Minibinder variants against a NifU N-terminal domain protein

The target was a bacterial protein containing a NifU N-terminal domain, a family associated with iron-sulfur cluster assembly in the NIF system.

Target sequence: MATDKQKVLELAADRQHAQLPVEANGLGQAEEPHCGDLLRIGLVVNPRQVVVDAGFTITESACPPAVASAVIAVQLALNKPVLAAYTVDWNAIAEQMSDSDGLDKEHVHCARMAELALKRAVLDYAAKRGAAQQPNN

The site was a mostly helical surface of mixed nonpolar and charged side chains, and the binder was a helical miniprotein of 78 residues. All structures and outcomes described here were predicted by computation, and none was tested experimentally.

Starting binder sequence: SLMEEMKRETRKFIRVLKRLGDKENEKLFRKALKQLKKEKDEDKAWKLFGLVMQRYMNVAEKHPEEASKLMKKVEAED

Co-folded model of the target and the binder:
């Protein structure tokens, strides 16, 4: 039976993007101040301003909703224009962890952390763009 | 285009800031929008918009539920 807890555990088990891309040109991080979880998100944005790769690292002791939030944030950003990735908000992340109409308050905090890390990764890309453009060759 | 998207997002930020009652940031973002409208250099536009995004994030972090609710409403009006 798929409950909110089951759905979160399945998302947290998805390790496909559980590493920072080597070629990341946008890096962001966010910390949950009470538990000390540290999430880092890395994006690879191509010359056409599309997120072509994305991944994350997170504190080893992070709870499943925190890991699931990172997975969702990366999935929502992949293959999107970078400004669309910036618009991903905590509501969109939290909704993917819920099978019911109500949002779990604990999931909201984790979703907010993931939103901040993702948005900070976009900001980092924006800051580097003028100074660190790579030639196609 | 990317430049039009930056301007559209900045206008949305302005509407949220106005509804939050943040007059100081509303004025600042209106100045940023005027600069974005004049800017032809994509790299300079990205740097300016990056500052806009960062400042909006700082404000929204102080009002996370209210800012999200207002942004949803602003986006529905678009």
């Amino acid at each position: 039976m798929a409950t909110d807890k089951q759905k979160v555990l399945e998302l947290a088990a998805d390790r496909q993007h559980a590493q920072l891309p080597v070629e990341a040109n946008g890096l962001g991080q966010a910390e949950e101040p009470h538990c000390g979880d540290l999430l880092r998100i890395g994006l690879v944005v191509n010359p056409r301003q599309v997120v072509v790769d994305a991944g994350f690292t997170i504190t080893e002791s992070a709870c499943p909703p925190a890991v699931a939030s990172a997975v969702i944030a990366v999935q929502l950003a992949l293959n999107k224009p970078v400004l669309a990735a910036y618009t991903v908000d905590w509501n969109a992340i939290a909704e993917q962890m819920s099978d019911s109409d109500g949002l779990d308050k604990e999931h909201v905090h984790c979703a907010r952390m993931a939103e901040l890390a993702l948005k900070r990764a976009v900001l980092d890309y924006a800051a580097k763009r003028g100074a660190a453009q790579q030639p196609n060759n | 285009s990317l430049m039009e998207e930056m301007k559209r997002e900045t206008r949305k930020f302005i509407r949220v800031l106005k509804r939050l009652g943040d007059k100081e940031n509303e004025k600042l973002f209106r100045k940023a929008l005027k600069q974005l409208k004049k800017e032809k250099d994509e790299d300079k536009a990205w740097k300016l918009f990056g500052l806009v995004m960062q400042r909006y994030m700082n404000v929204a972090e102080k009002h996370p539920e209210e800012a999200s609710k207002l942004m949803k409403k602003v986006e529905a009006e678009d």

At the start, the binder's third helix laid Trp46, Phe49, Met53, Gln54 and Met57 across a target patch that included Leu83, Tyr86, Leu123 and Tyr125, while its Glu42 and Asp43 formed salt bridges with target Arg129. The first helix reached target Gln49, Leu83 and Tyr86, and the fourth reached Trp90 and Arg112. Each variant was made from, and compared with, the best design up to that point, called the parent sequence. All mutations were in the binder.

With Trp46 to Ile and Met53 to Trp together, predicted binding suffered. In the parent sequence, Trp46 lay against target Val82, Leu83, Tyr125, Ala126 and Arg129. Met53, two turns along the third helix, touched target Tyr86, Val122 and Leu123 and made a backbone hydrogen bond to Tyr86. The variant could not be placed reliably on the target. Shrinking one side chain and enlarging the other may have spoiled the fit at both places, but the pair did not separate their effects.

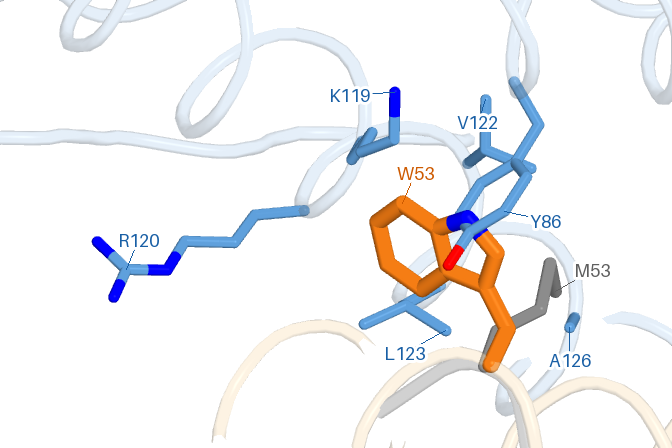
Met53 to Trp is overlaid on the parent pose near target Tyr86, Val122 and Leu123, with the old side chain gray, the new one orange and target residues blue. Throughout, dashed lines are the polar contacts of just the one model drawn; some don't hold up in repeat predictions, and the text doesn't count them.

For Trp46 to Glu with Glu65 to Ala, modelled binding deteriorated relative to the parent sequence. The first mutation put a charge where the indole ring had covered largely nonpolar surface, and the second trimmed a fourth-helix side chain that had rested on target Trp90. No dependable binding arrangement emerged, and either change could have contributed.

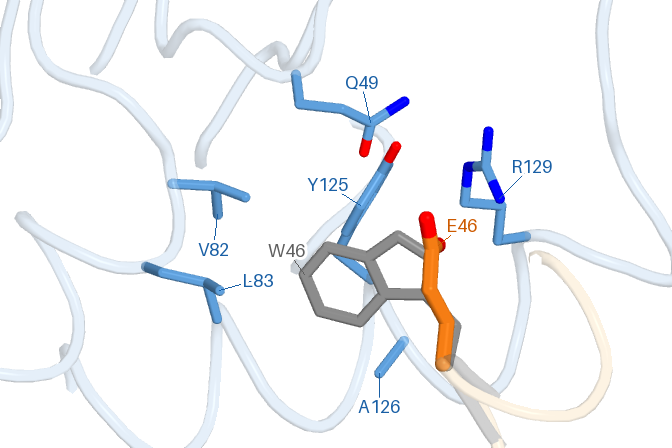
Trp46 to Glu is overlaid on the parent pose beside target Leu83, Tyr125 and Arg129.

In silico, Met53 to Val lowered affinity for the target. Methionine is long and flexible, which suited the space between target Tyr86, Val122 and Leu123, whereas the valine variant had no well-defined position. Valine is also nonpolar, so greasiness alone seemed insufficient. Its short, branched side chain probably lacked the reach, and it is less favorable in a helix.

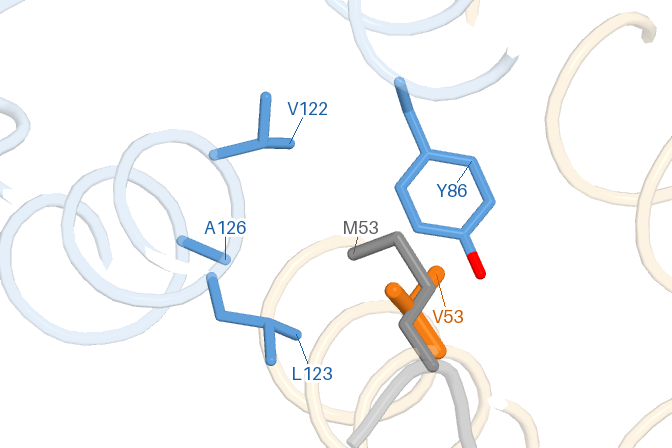
Met53 to Val is shown with target Tyr86, Val122 and Leu123.

When the binder took on Met6 to Tyr and Phe49 to Val, its predicted engagement with the target was impaired. Both original residues faced target Leu83, with Met6 grazing it from the first helix and Phe49 pressing against it from the third. The new contacts could not be assigned with confidence. Valine may have left the leucine less covered, or tyrosine may have crowded the area.

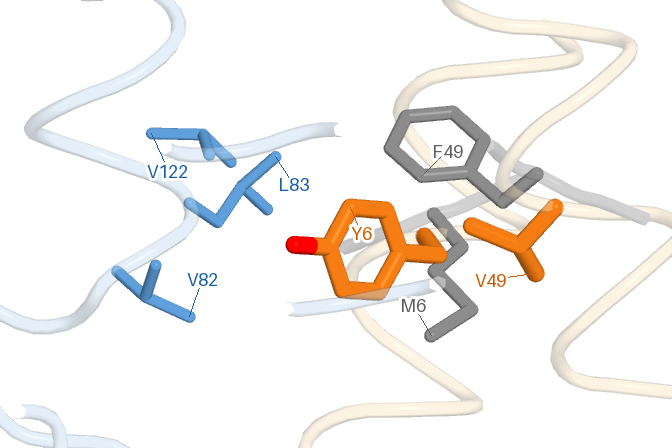
Met6 to Tyr and Phe49 to Val are shown with target Val82, Leu83 and Val122.

After Trp46 to Ile alone, the binder showed a loss in computed affinity relative to the parent sequence. The broad contact running from target Val82 and Leu83 to Tyr125 and Arg129 gave way to an uncertain placement. This mutation was therefore unfavorable even with Met53 intact, probably because a compact aliphatic group could not cover the same surface as a flat ring.

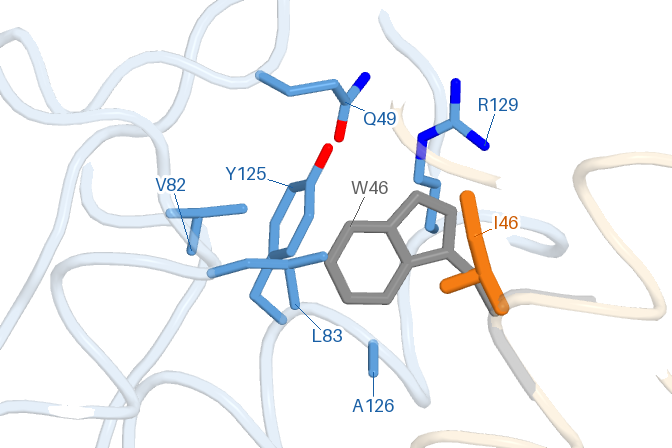
Trp46 to Ile is overlaid on the parent pose among target Val82, Leu83, Tyr125 and Arg129.

When Trp46 to Phe was assessed, the binder was predicted to perform about like the parent sequence. The phenyl ring kept the contacts with target Leu83, Tyr125, Ala126 and Arg129 and gave up only Val82. A smaller aromatic apparently supplied enough surface in this background, but it offered no clear advantage, and Trp46 stayed.

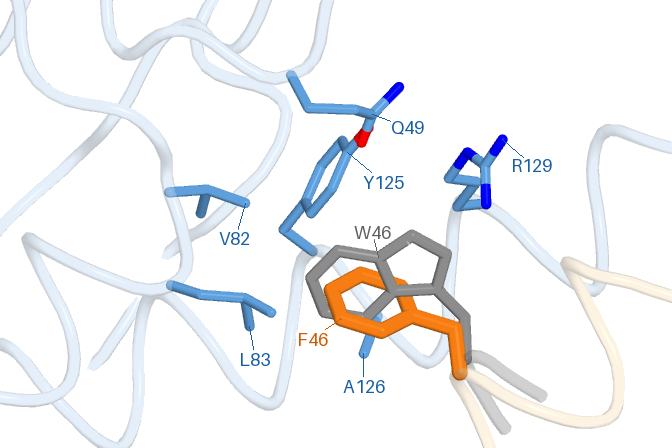
Trp46 to Phe is shown with target Val82, Leu83, Tyr125, Ala126 and Arg129.

With Asp43 to Leu, predicted binding improved. Near the start of the third helix, a salt bridge to target Arg129 was exchanged for packing against Arg129 and Ala132, while elsewhere binder Leu2 lost its contact with target Leu83. Exposed salt bridges often add little because water competes for both charges, and arginine has a hydrocarbon stem that a leucine can cover, which may explain the gain. This variant became the parent sequence.

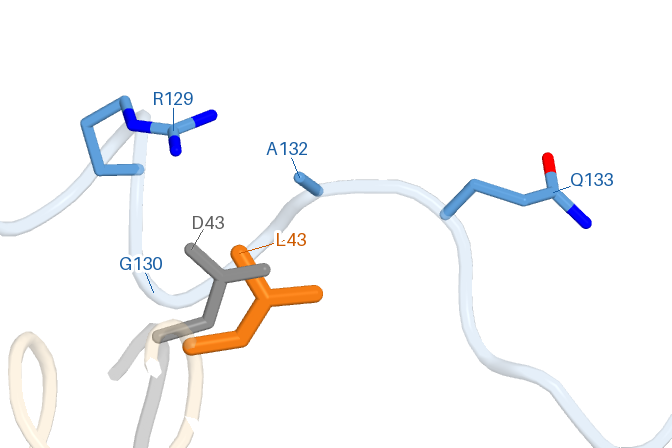
Asp43 to Leu is shown with target Arg129, Gly130, Ala132 and Gln133.

For Gln54 to Asp with Tyr56 to Trp, modelled binding deteriorated sharply. On the third helix, Gln54 had leaned on target Leu123 and Tyr56 had only brushed target Tyr86. The variant gave no trustworthy complex. A short, charged aspartate is a poor neighbor for leucine and a weak helix former, and tryptophan may have needed more room than was available, but neither could be singled out.

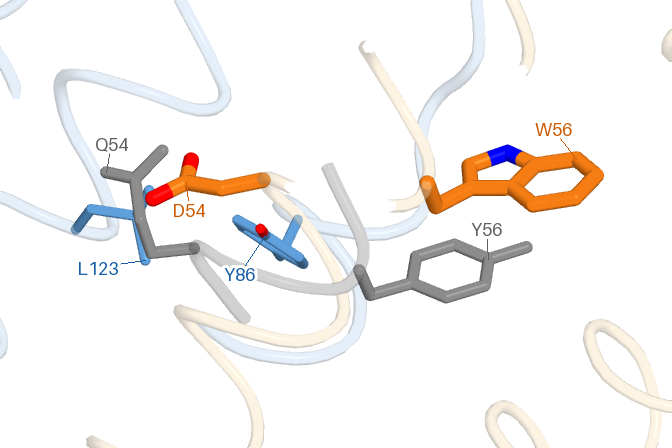
Gln54 to Asp and Tyr56 to Trp are shown with target Tyr86 and Leu123.

In silico, Leu51 to Lys together with Val74 to Ala raised affinity for the target. Neither position, in the third and fourth helices respectively, held a lasting contact with the target before or after, so the contacts did not explain the result. An indirect effect on the binder's fold was possible, since lysine suits exposure to water and alanine favors helices. Both mutations were carried into the parent sequence, with their individual shares unknown.

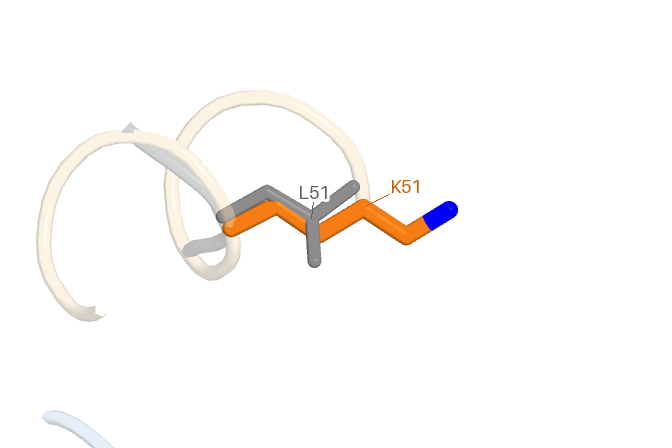
Leu51 to Lys is shown with no target residue near enough to draw.

When the binder took on Trp46 to Tyr, its predicted engagement was severely impaired. In this parent sequence, Trp46 touched target Gln49 as well as Val82, Leu83, Tyr125, Ala126 and Arg129. With tyrosine there, the binder's position became uncertain. An aromatic ring was thus not sufficient, and the smaller surface or the cost of burying a hydroxyl group may have been responsible.

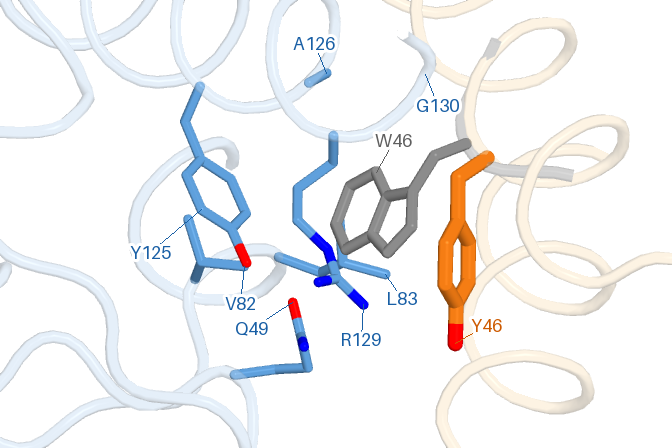
Trp46 to Tyr is overlaid on the parent pose near target Gln49, Leu83, Tyr125 and Arg129.

After Glu61 to Tyr, the binder showed a large loss in computed affinity. Glu61, toward the end of the third helix, had lain against target Leu116, and no reliable contacts could be read for its replacement. Target Lys119 and Arg120 were nearby, so the glutamate may have offered a useful negative charge even without a salt bridge. The bulky ring may also have fitted poorly.

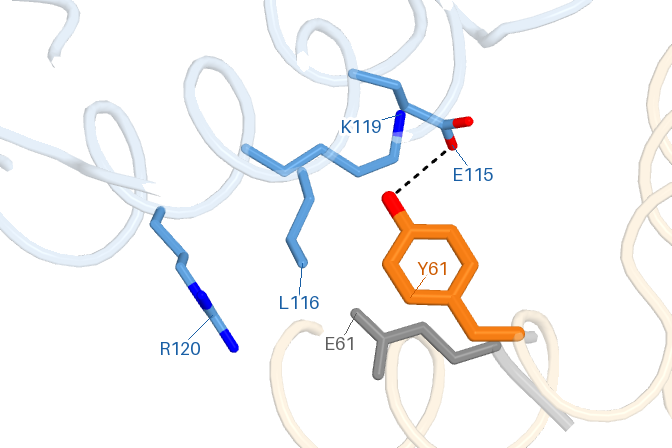
Glu61 to Tyr is shown with target Glu115, Leu116, Lys119 and Arg120.

When Trp46 to Phe was assessed in the background of Leu43, Lys51 and Ala74, the binder was predicted to fall far short of the parent sequence. Earlier, phenylalanine had kept most of the tryptophan's contacts, including target Leu83 and Tyr125, but this time it yielded no convincing complex. Tolerance of the smaller ring evidently depended on the rest of the binder. Since phenylalanine has no hydroxyl, the result also suggested that this group was not the whole problem with tyrosine.

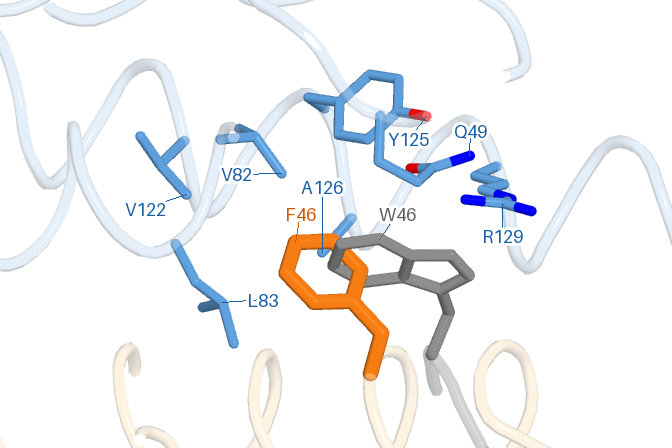
Trp46 to Phe is shown with target Gln49, Val82, Leu83, Tyr125 and Arg129.

With Pro64 to Trp, predicted binding suffered greatly. Pro64, early in the fourth helix, had sat against target Arg112 and made a backbone hydrogen bond to target Trp90. The variant could not be positioned with any assurance. Proline is compact and restricts the backbone, so a large tryptophan plausibly disturbed both the start of the helix and its close approach to the target.

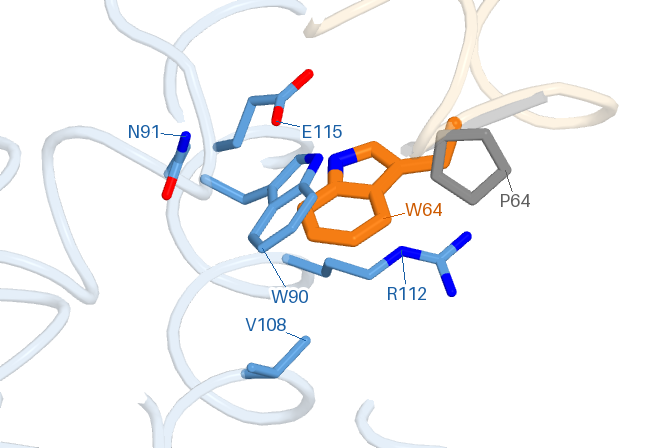
Pro64 to Trp is overlaid on the parent pose beside target Trp90, Asn91 and Arg112.

For Glu75 to Asp, modelled binding deteriorated steeply relative to the parent sequence. Glu75, near the binder's C terminus, had made only glancing contact with target Thr87, and the shorter aspartate held no consistent contact. So small a change did not account for so large an effect. The charge was the same, and aspartate's weaker preference for helices was one possible cause.

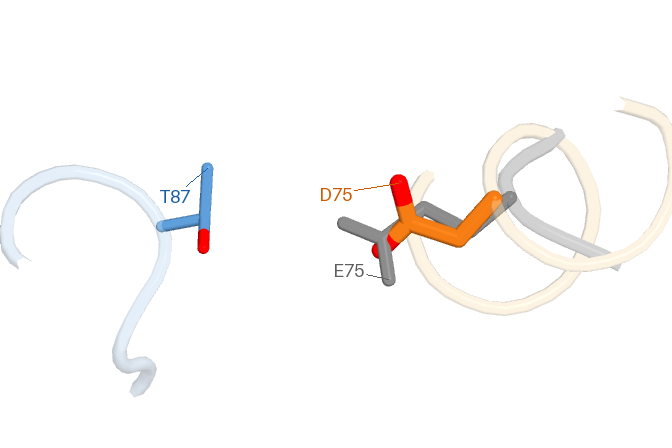
Glu75 to Asp is shown with target Thr87.

In silico, Leu43 to Glu greatly lowered affinity for the target. Leucine had rested along target Arg129, and although glutamate could in principle pair with that arginine, no credible bound arrangement appeared. Both acidic residues tried here ranked below leucine, suggesting that nonpolar character was worth more at this position than an opposite charge.

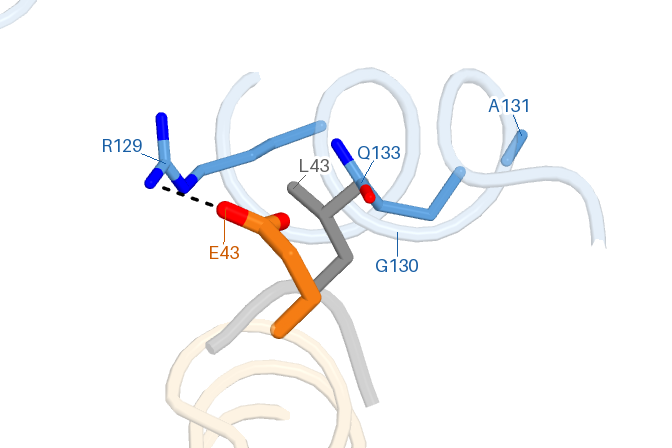
Leu43 to Glu is shown with target Arg129, Gly130 and Gln133.

When the binder took on Glu9 to Leu, its predicted engagement was strongly enhanced. Glu9, in the first helix, had scarcely reached target Thr87, whereas leucine settled against it. With target Leu83 and Tyr86 close by, leucine probably extended the nonpolar interface and removed a charge that was costly to shield from water. The gain came despite binder Leu43 losing contact with target Arg129 and binder Trp46 with target Val82. Leu9 joined the parent sequence.

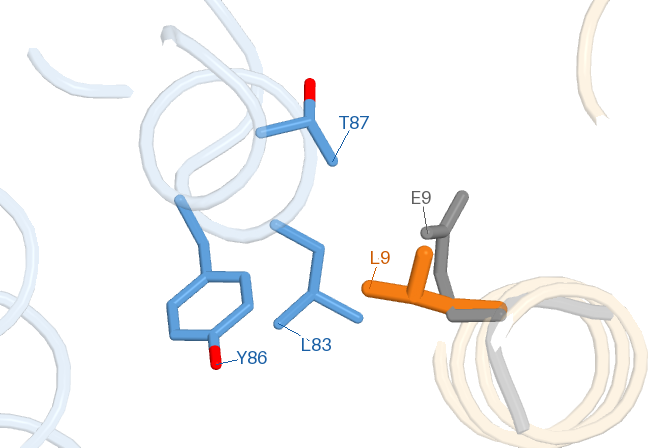
Glu9 to Leu is shown with target Leu83, Tyr86 and Thr87.

After Leu2 to Ile, the binder showed about the same computed affinity as the parent sequence. Leucine at this N-terminal position touched target Gln49, and isoleucine kept that contact while adding target Leu83. The extra contact brought no clear benefit, perhaps because it lay at the edge of the interface, and Leu2 was retained.

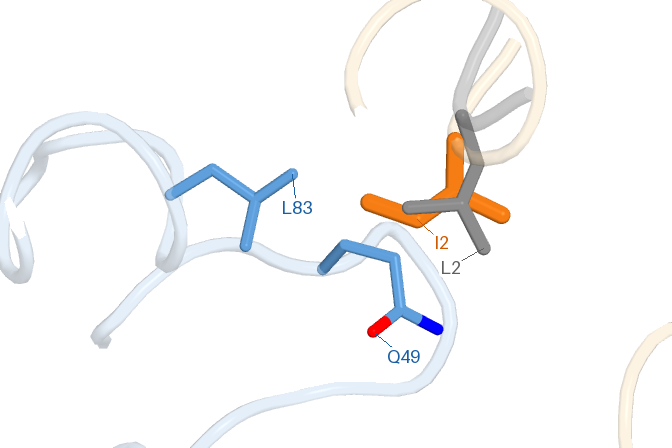
Leu2 to Ile is shown with target Gln49 and Leu83.

The best design overall carried Glu9 to Leu, Asp43 to Leu, Leu51 to Lys and Val74 to Ala. It was predicted to bind far better than the starting design, and its interface was modelled with confidence.

Final binder sequence: SLMEEMKRLTRKFIRVLKRLGDKENEKLFRKALKQLKKEKDELKAWKLFGKVMQRYMNVAEKHPEEASKLMKKAEAED

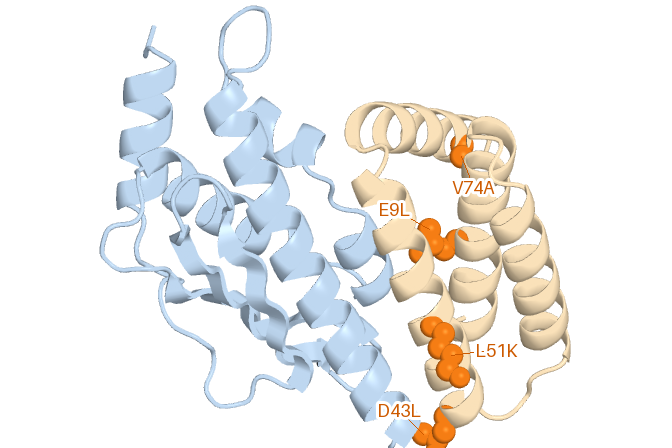
The whole final complex is shown with the target pale blue, the binder pale orange and the side chains that differ from the start as orange spheres.

Overall, the predictions favored a binder that covered the target's nonpolar surface with closely fitting side chains. At its center were Trp46, against target Leu83, Tyr125, Ala126 and Arg129, and the long, flexible Met53, against target Tyr86, Val122 and Leu123. Binder Phe13, Phe49, Gln54 and Met57 surrounded them, though none was mutated alone. Leucine was preferred to an acidic residue at position 9, beside target Thr87, and at position 43, which ended up against target Ala132 and Gln134. Farther along, the predictions favored keeping Glu61 by target Leu116 and the compact Pro64 by target Trp90 and Arg112. Salt bridges from binder Glu42 and Lys72 to target Arg129 and Glu95, respectively, and a hydrogen bond from binder Ser68 to target Asp89 bordered the interface, but their value was not probed.

The predictions weighed against smaller or charged residues at position 46, where even phenylalanine was tolerated only in the starting background, and against valine at 53, acids at 9 and 43, and bulky aromatics at 61 and 64. They also favored glutamate over aspartate at 75 and the pairing of Lys51 with Ala74, so positions with little or no target contact could not be assumed free to change.